# Reading mutations in a minibinder against CqsS

The target is the CAI-1 autoinducer sensor kinase/phosphatase CqsS from Bacteroidota.

Target sequence: MTQVRKVLVAEDSSVIINLTKNVLMFENYHITAVKNGKQVLEKLAKEDFDLILMDINMPEMDGIECTTAIRALENPNKANIPIVAITGNYKNYTMDDFKKAGLNDYVQKPLDYDHLLATVKKHLS

Starting binder sequence: HLSPAERERRLIRKYFNPAAAEIQELIGATNAVEAAPSPENRARRMRAFRVVFHRLRELSGDPDLALKIALAAHDPGDEDYEAIKADLQAQ

Modelled complex:
């Protein structure tokens, strides 16, 4: 019996959320969407997820700050969730910054949904 | 040969980038409605949907497909969904 994989999408654009949902739902993933890093942490307190798609440039708490907070959680099942960054402004961060924060991979905006899907599948294996 | 869901996903993947400027305006207009749901902001979003719809229709040659892809950018549970759909159908 195959368990439905659960993906948490943190993205402040409803358009991008909806398009991402349409692409990922074909793969039978269950998609939950939030619009900032605070909401990511609130969802993790209530639910389990197999992967997080994290827009780096979110209002209030950016994706780097959010990733750092997730990695500091006491529950290792949540602290070690694969996190794939979505970024259009990664020039302000090096790959070392991403690795130090605990990000597992990234996808550059504007989104190539074939690349996004391949990256998600890689980290859900 | 493709299921309806697979066809929709493939078309989102295929046409999203060719309409990128139009998608960026749709993103901005949608953000504006969410920040302040004024008649002006809703009108801007509706215009952005029309631009995306017409572009997708040009690229696909298929108005039903263009409608599905344009609507895929919006939450079907949102209160404005049916109004957006009806407006695009009238185009």
């Amino acid at each position: 019996m195959t368990q439905v994989r659960k993906v948490l999408v943190a993205e402040d654009s409803s358009v991008i959320i909806n398009l991402t949902k349409n692409v990922l739902m074909f793969e039978n993933y269950h998609i939950t969407a939030v619009k900032n890093g605070k909401q990511v942490l609130e969802k993790l307190a209530k639910e389990d997820f197999d992967l997080i798609l994290m827009d780096i440039n979110m209002p209030e708490m950016d994706g780097i700050e959010c990733t750092t907070a997730i990695r500091a959680l006491e529950n290792p099942n949540k602290a070690n969730i694969p996190i794939v960054a979505i970024t259009g402004n990664y020039k302000n961060y090096t790959m070392d910054d991403f690795k130090k924060a605990g990000l597992n991979d990234y996808v550059q905006k504007p989104l190539d949904y074939d690349h996004l899907l391949a990256t998600v599948k890689k980290h859900l294996s | 040969h493709l299921s309806p869901a697979e066809r929709e996903r493939r078309l989102i993947r295929k046409y999203f980038n060719p309409a990128a400027a139009e998608i960026q305006e749709l993103i901005g207009a949608t953000n504006a409605v969410e920040a302040a749901p004024s008649p002006e902001n809703r009108a801007r979003r509706m215009r952005a949907f029309r631009v995306v719809f017409h572009r997708l229709r040009e690229l696909s040659g298929d108005p039903d497909l263009a409608l599905k892809i344009a609507l895929a950018a919006h939450d079907p549970g949102d209160e404005d969904y049916e109004a957006i759909k009806a407006d695009l159908q009238a185009q």

All structures and binding effects here are computed from modelled interfaces, not measured.

## Round 1: aspartate 75 to isoleucine

Binder Asp75 sits in a loop and just grazes target Asn18. With isoleucine there, computed binding goes down sharply.

The variant cannot be placed reliably on the target. So slight a contact hardly explains the loss, though this loop may prefer a small, charged residue. The starting design remains the parent sequence.

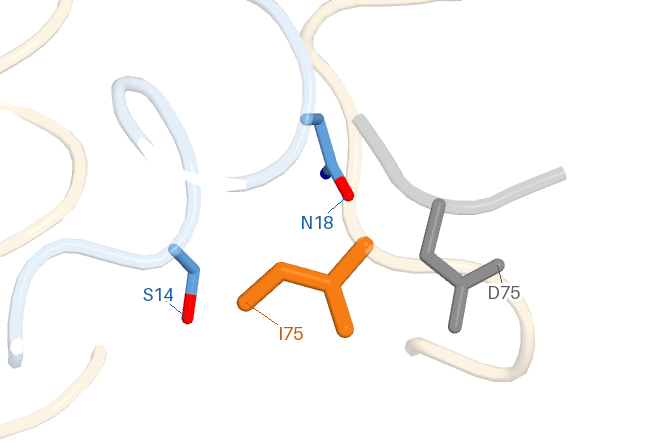
Aspartate 75 to isoleucine, with the old side chain gray, the new one orange, and target Ser14 and Asn18 blue. In every panel, a dashed line is a polar contact in that particular model; the text follows the consensus of the predictions, so the two can differ.

## Round 2: glutamate 8 to arginine, glutamate 34 to arginine, aspartate 75 to glutamate

In binder helix 1, Glu8 has no lasting partner, while Glu34 hydrogen-bonds to target Ser14 and forms a salt bridge with target Lys35. Binder Asp75 skims target Asn18. The variant underperforms in silico and is dropped.

Contacts at positions 8 and 75 are unchanged, but Arg34 loses the glutamate's bonds and brings positive charge near target Lys35. Repulsion is a plausible contributor.

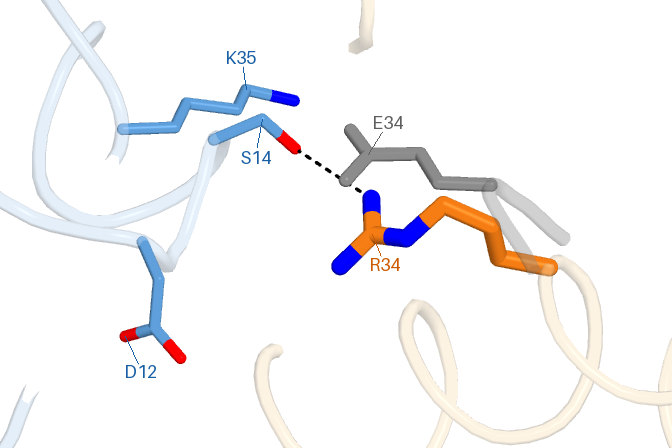
Glutamate 34 to arginine, with target Asp12, Ser14 and Lys35.

## Round 3: threonine 30 to isoleucine

Thr30, in binder helix 1, rests against target Val15. The modelled interaction gets much weaker, so threonine stays.

No dependable binding arrangement emerges. Isoleucine replaces threonine's hydroxyl with an ethyl group, and this bulkier, branched hydrocarbon may fit poorly.

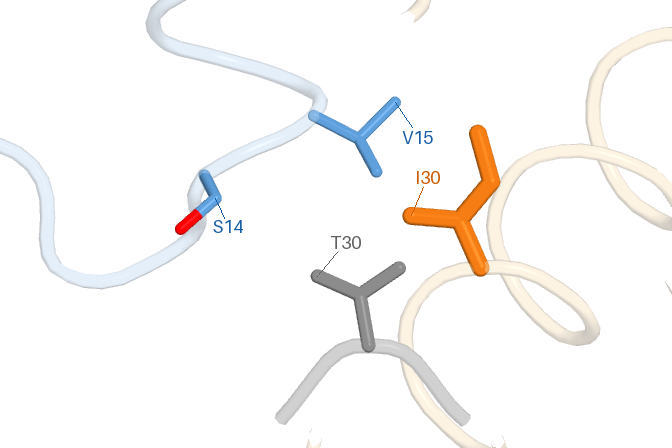
Threonine 30 to isoleucine, beside target Ser14 and Val15.

## Round 4: alanine 73 to phenylalanine

Ala73, in binder helix 3, touches target Leu19 and hydrogen-bonds through its backbone to target Asn18. The mutant is a poorer predicted binder and is set aside.

Phe73 keeps these interactions and also reaches target Val15. The contacts do not explain the decline, although the ring might crowd a closely fitting spot.

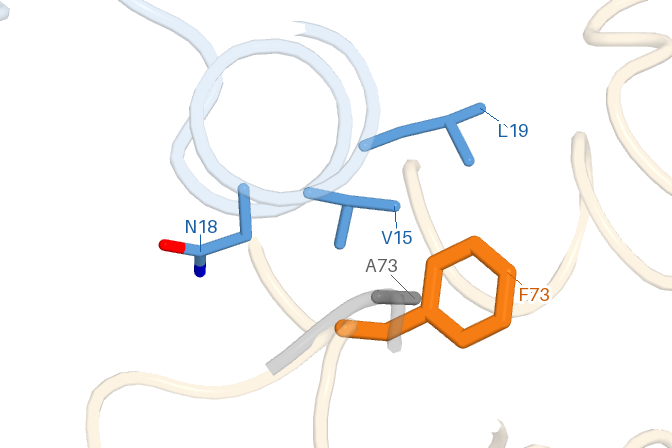
Alanine 73 to phenylalanine, with target Val15, Asn18 and Leu19.

## Round 5: threonine 30 to leucine

Leucine now replaces the binder threonine that meets target Val15. Computed binding falls steeply, and the parent sequence stands.

The binder's placement is again uncertain. Leucine branches one carbon farther out than isoleucine, so moving the branch apparently does not make such a hydrophobic residue fit.

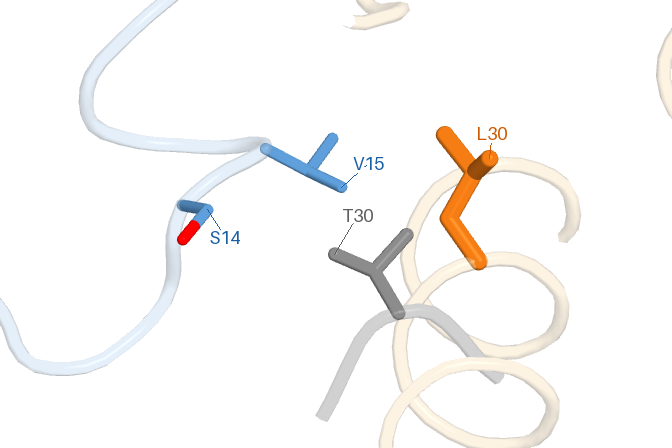
Threonine 30 to leucine, beside target Ser14 and Val15.

## Round 6: aspartate 75 to methionine

The binder's loop aspartate, in faint contact with target Asn18, becomes a flexible, nonpolar residue. The modelled interaction gets weaker, and Asp75 is retained.

There is no trustworthy complex to inspect. As with isoleucine, removing the carboxylate may unsettle the loop.

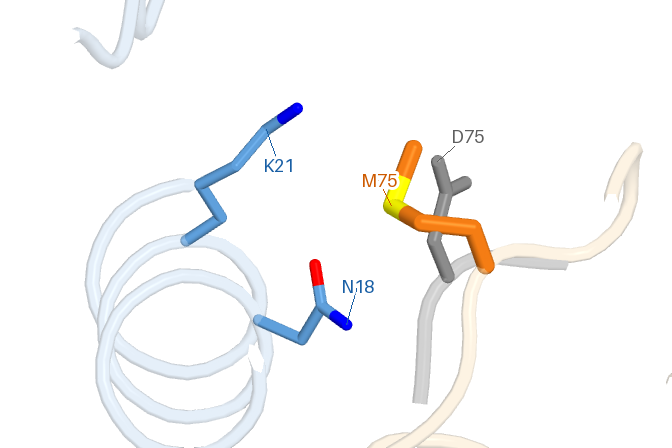
Aspartate 75 to methionine, with target Asn18 and Lys21.

## Round 7: arginine 9 to methionine, phenylalanine 16 to tyrosine, glutamate 34 to isoleucine

Along binder helix 1, Arg9 lies against target Phe26 and pairs with target Glu27, Phe16 touches target Leu19, and Glu34 engages target Ser14 and Lys35. The result is a far poorer predicted binder, which is discarded.

Its position on the target is unresolved. Removing charged partners at both ends of the interface could be responsible, but the tyrosine's effect cannot be separated out.

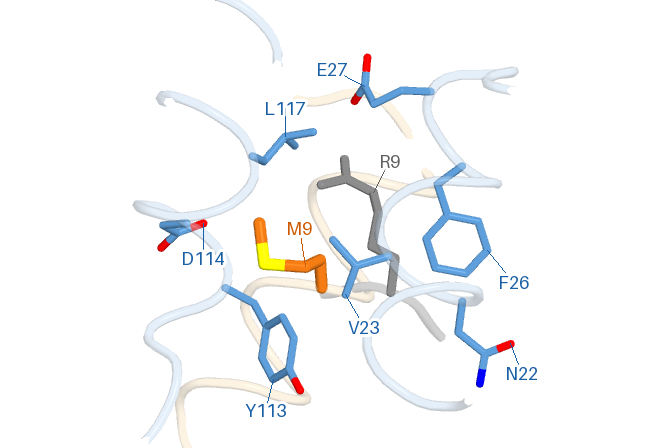
Arginine 9 to methionine, with target residues including Val23, Phe26 and Glu27.

## Round 8: phenylalanine 16 to isoleucine, alanine 72 to leucine, glutamate 79 to proline

Binder Phe16 contacts target Leu19, and Ala72 in helix 3 makes a backbone hydrogen bond to target Asn22. Glu79, in a binder loop, has no regular partner. This variant outperforms by a wide margin in silico and becomes the parent sequence.

Ile16 now meets target Tyr113, while Leu72 keeps the backbone bond and adds packing against target Asn22. Binder Asn17, though unmutated, settles against target Asp112 and hydrogen-bonds to it and to the backbone of Tyr113. Losing the ring at position 16 may let helix 1 sit closer, but no single mutation can take the credit.

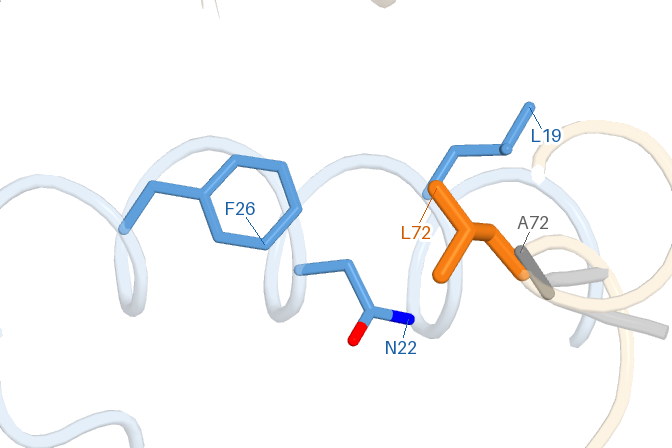
Alanine 72 to leucine, with target Leu19, Asn22 and Phe26.

## Round 9: arginine 13 to tyrosine

Arg13, in binder helix 1, stretches across target Val23, Tyr113, Asp114 and Leu117, forming a salt bridge with Asp114. Computed binding goes down, so arginine is kept.

Tyr13 still touches target Val23 and Leu117 and hydrogen-bonds to target Glu27. That probably does not repay the lost salt bridge and narrower packing.

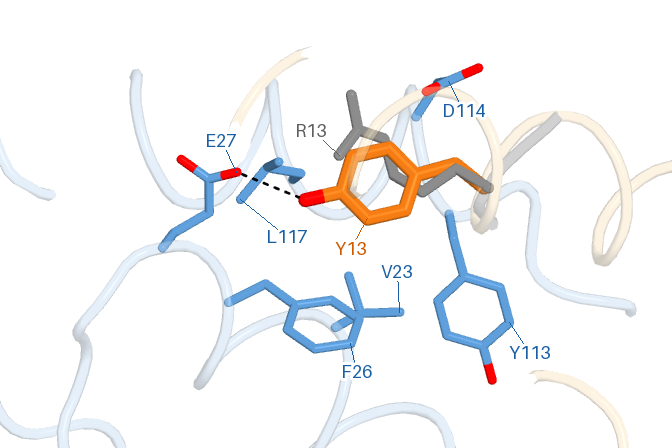
Arginine 13 to tyrosine, with target residues including Val23, Glu27 and Asp114.

## Round 10: isoleucine 16 to asparagine, isoleucine 27 to tryptophan, aspartate 75 to tyrosine

In binder helix 1, Ile16 leans on target Tyr113, and Ile27 on the target's Val15 and Ile16. Binder Asp75 brushes target Asn18. The combination underperforms heavily in silico and goes no further.

No reliable complex is predicted. Added polarity at 16, bulk at 27 and loss of the loop aspartate could each contribute.

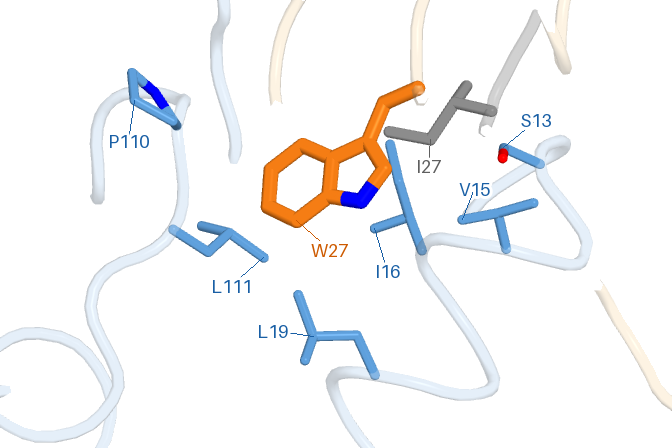
Isoleucine 27 to tryptophan, with target residues including Val15, Ile16 and Pro110.

## Round 11: arginine 13 to tyrosine, isoleucine 23 to leucine, isoleucine 27 to glutamine

Binder Arg13 pairs with target Asp114. Farther along helix 1, Ile23 touches target Leu19, and Ile27 covers target Val15 and Ile16. The modelled interaction becomes far weaker, leaving the parent sequence in place.

Tyr13 hydrogen-bonds to the backbone of target Val23 but cannot form the salt bridge. Leu23 and Gln27 keep their predecessors' partners. The drop exceeds that for tyrosine alone, perhaps because glutamine puts a polar amide on a hydrophobic patch.

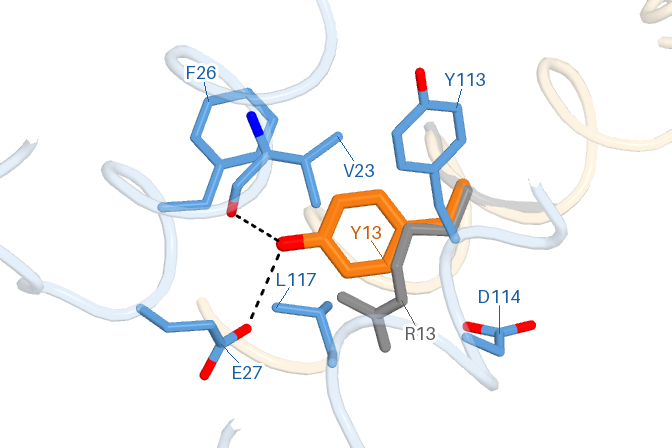
Arginine 13 to tyrosine, with target residues including Val23, Asp114 and Leu117.

## Round 12: leucine 72 to methionine

Binder Leu72 engages target Asn22 through packing and a backbone hydrogen bond. Computed binding is essentially unchanged, and leucine stays.

Met72 preserves these contacts and reaches target Phe26, while binder Arg9 loses its salt bridge to target Glu27. The gain and loss may cancel.

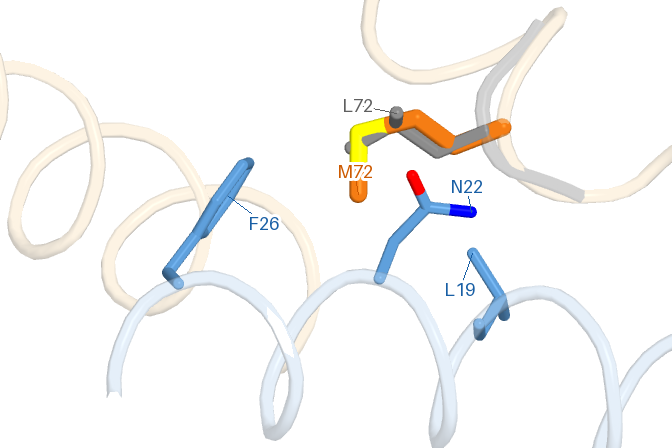
Leucine 72 to methionine, with target Leu19, Asn22 and Phe26.

## Round 13: proline 18 to glutamine

Pro18 lies in binder helix 1 without any persistent target contact. The glutamine variant is a better predicted binder and takes over as the parent sequence.

Gln18 has no stable partner either. However, binder Arg13 gains a salt bridge to target Glu27 and binder Ile16 reaches target Leu19, while binder Ala20 leaves target Pro110. Proline lacks the backbone NH used in helical hydrogen bonding, so replacing it plausibly relaxes the helix and repositions its neighbors.

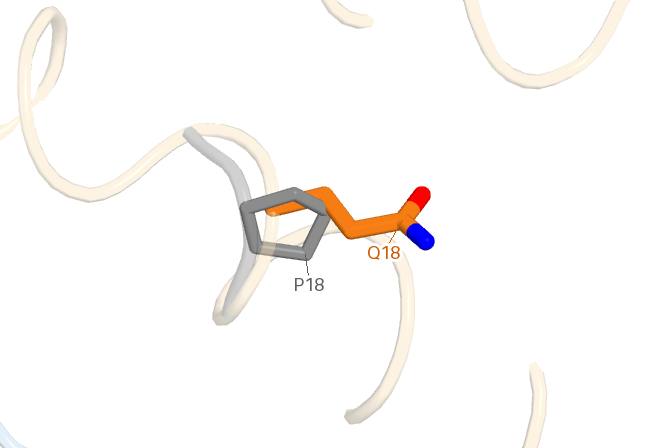
Proline 18 to glutamine, with no target residue near enough to draw.

## Round 14: arginine 9 to methionine, isoleucine 12 to glycine, asparagine 17 to lysine

In binder helix 1, Arg9 and Ile12 touch target Phe26, and Arg9 pairs with target Glu27. Binder Asn17 hydrogen-bonds to target Asp112, Asp114 and the Tyr113 backbone. The modelled interaction holds about level, and the mutations are not adopted.

Met9 contacts target Val23 and Phe26, Gly12 loses contact, and Lys17 trades the hydrogen-bond network for a salt bridge to target Asp112. Binder Ala5 and Glu6 now meet target Phe26, while other contacts lapse, including binder Arg13's bridge to target Glu27. These exchanges seem to balance.

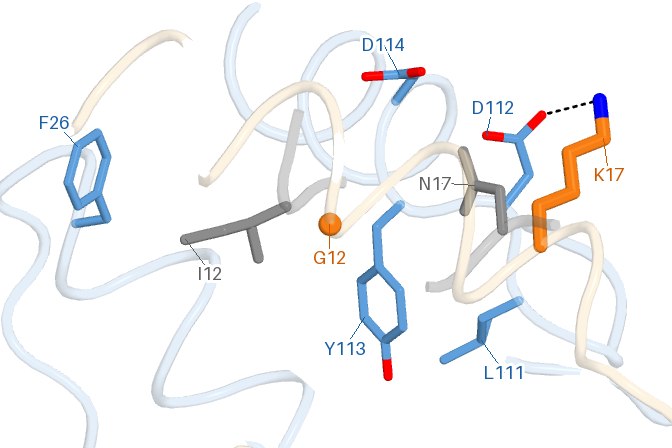
Asparagine 17 to lysine and isoleucine 12 to glycine, with target residues including Phe26 and Asp112.

## Round 15: arginine 13 to lysine, threonine 30 to methionine, leucine 72 to histidine

Binder Arg13 bridges target Glu27 and Asp114, Thr30 touches target Val15, and Leu72 by now contacts target Phe26 as well as Asn22. This set underperforms in silico and is not kept.

Lys13 retains its packing and the Asp114 bridge, but neither it nor binder Arg9 pairs with target Glu27. Met30 still meets target Val15, and His72 loses target Phe26. A looser hold around target Phe26 and Glu27 is a likely cause.

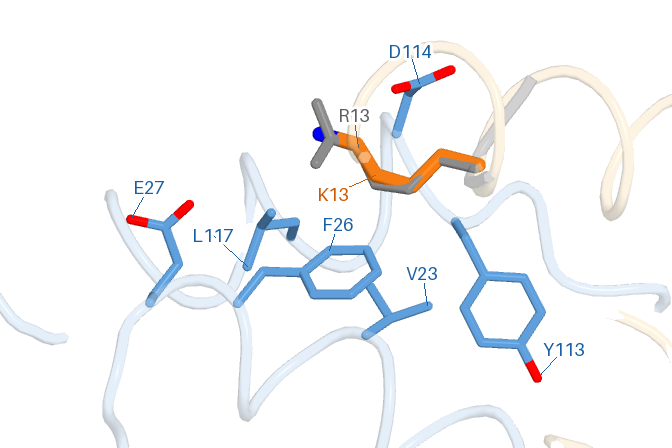
Arginine 13 to lysine, with target residues including Glu27 and Asp114.

## Round 16: glutamate 34 to histidine, leucine 72 to valine, aspartate 75 to lysine

Binder Glu34 bonds to target Ser14 and Lys35, Leu72 engages target Asn22 and Phe26, and Asp75 grazes target Asn18. Computed binding drops greatly, so the parent sequence remains.

His34 disengages, Val72 touches target Leu19 and Asn22 without the backbone bond, and Lys75 stays peripheral. The distant salt bridges to target Glu27 also disappear, suggesting that the whole binder shifts.

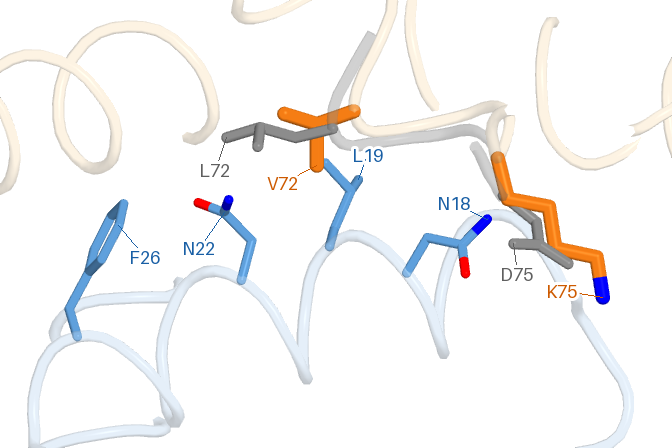
Leucine 72 to valine and aspartate 75 to lysine, with target Asn18, Leu19, Asn22 and Phe26.

## Round 17: arginine 9 to lysine, threonine 30 to glutamine, asparagine 31 to glutamine

In binder helix 1, Arg9 contacts target Phe26 and Glu27, Thr30 meets target Val15, and Asn31 only just reaches target Ser13. In silico the variant roughly matches the parent sequence, which is retained.

Lys9 stays against target Phe26 and exchanges the salt bridge for a hydrogen bond to that residue's backbone. Gln31 skims target Asp12 and Ser13, and binder Glu6 nears the like-charged target Glu27. Gln30 keeps the Val15 contact, so size alone probably does not explain the earlier losses at position 30, although the surrounding sequence now differs.

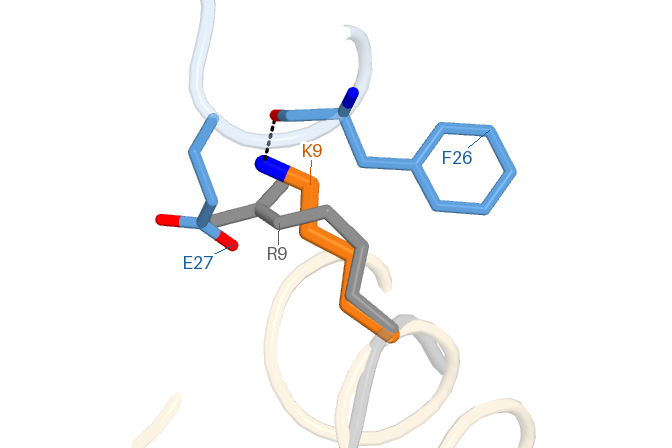
Arginine 9 to lysine, with target Phe26 and Glu27.

## The resulting design and what the target favors

The best design is the round 13 variant, a far better predicted binder than the start. It carries phenylalanine 16 to isoleucine, proline 18 to glutamine, alanine 72 to leucine and glutamate 79 to proline, and its interface is modelled with confidence.

Final binder sequence: HLSPAERERRLIRKYINQAAAEIQELIGATNAVEAAPSPENRARRMRAFRVVFHRLRELSGDPDLALKIALLAHDPGDPDYEAIKADLQAQ

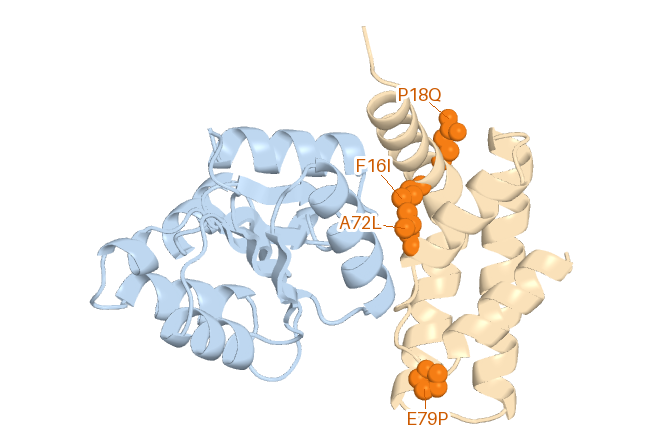
The final complex, with the target pale blue, the binder pale orange and side chains that differ from the start as orange spheres.

The predictions favor a hydrophobic center, with binder Ile16, Ile23, Leu26 and Ile27 covering target Val15, Ile16, Leu19 and Tyr113. Alongside it, binder helix 3 offers backbone hydrogen bonds to target Asn18 and Asn22, with leucine or methionine at 72 and a small alanine at 73.

Around this center, they favor complementary polar groups: arginine at binder position 13 for target Glu27 and Asp114, asparagine or possibly lysine at 17 for target Asp112, and glutamate at 34 for target Ser14 and Lys35. Binder positions 9 and 12 appear more tolerant, perhaps because neighboring residues can also cover target Phe26.

In the binder, the predictions disfavor proline at 18, tyrosine at 13, isoleucine or leucine at 30, phenylalanine at 73 and hydrophobic replacements for Asp75. A positive charge at 34 and a polar or very bulky residue at 27 also look unfavorable, though that evidence comes only from combined mutations.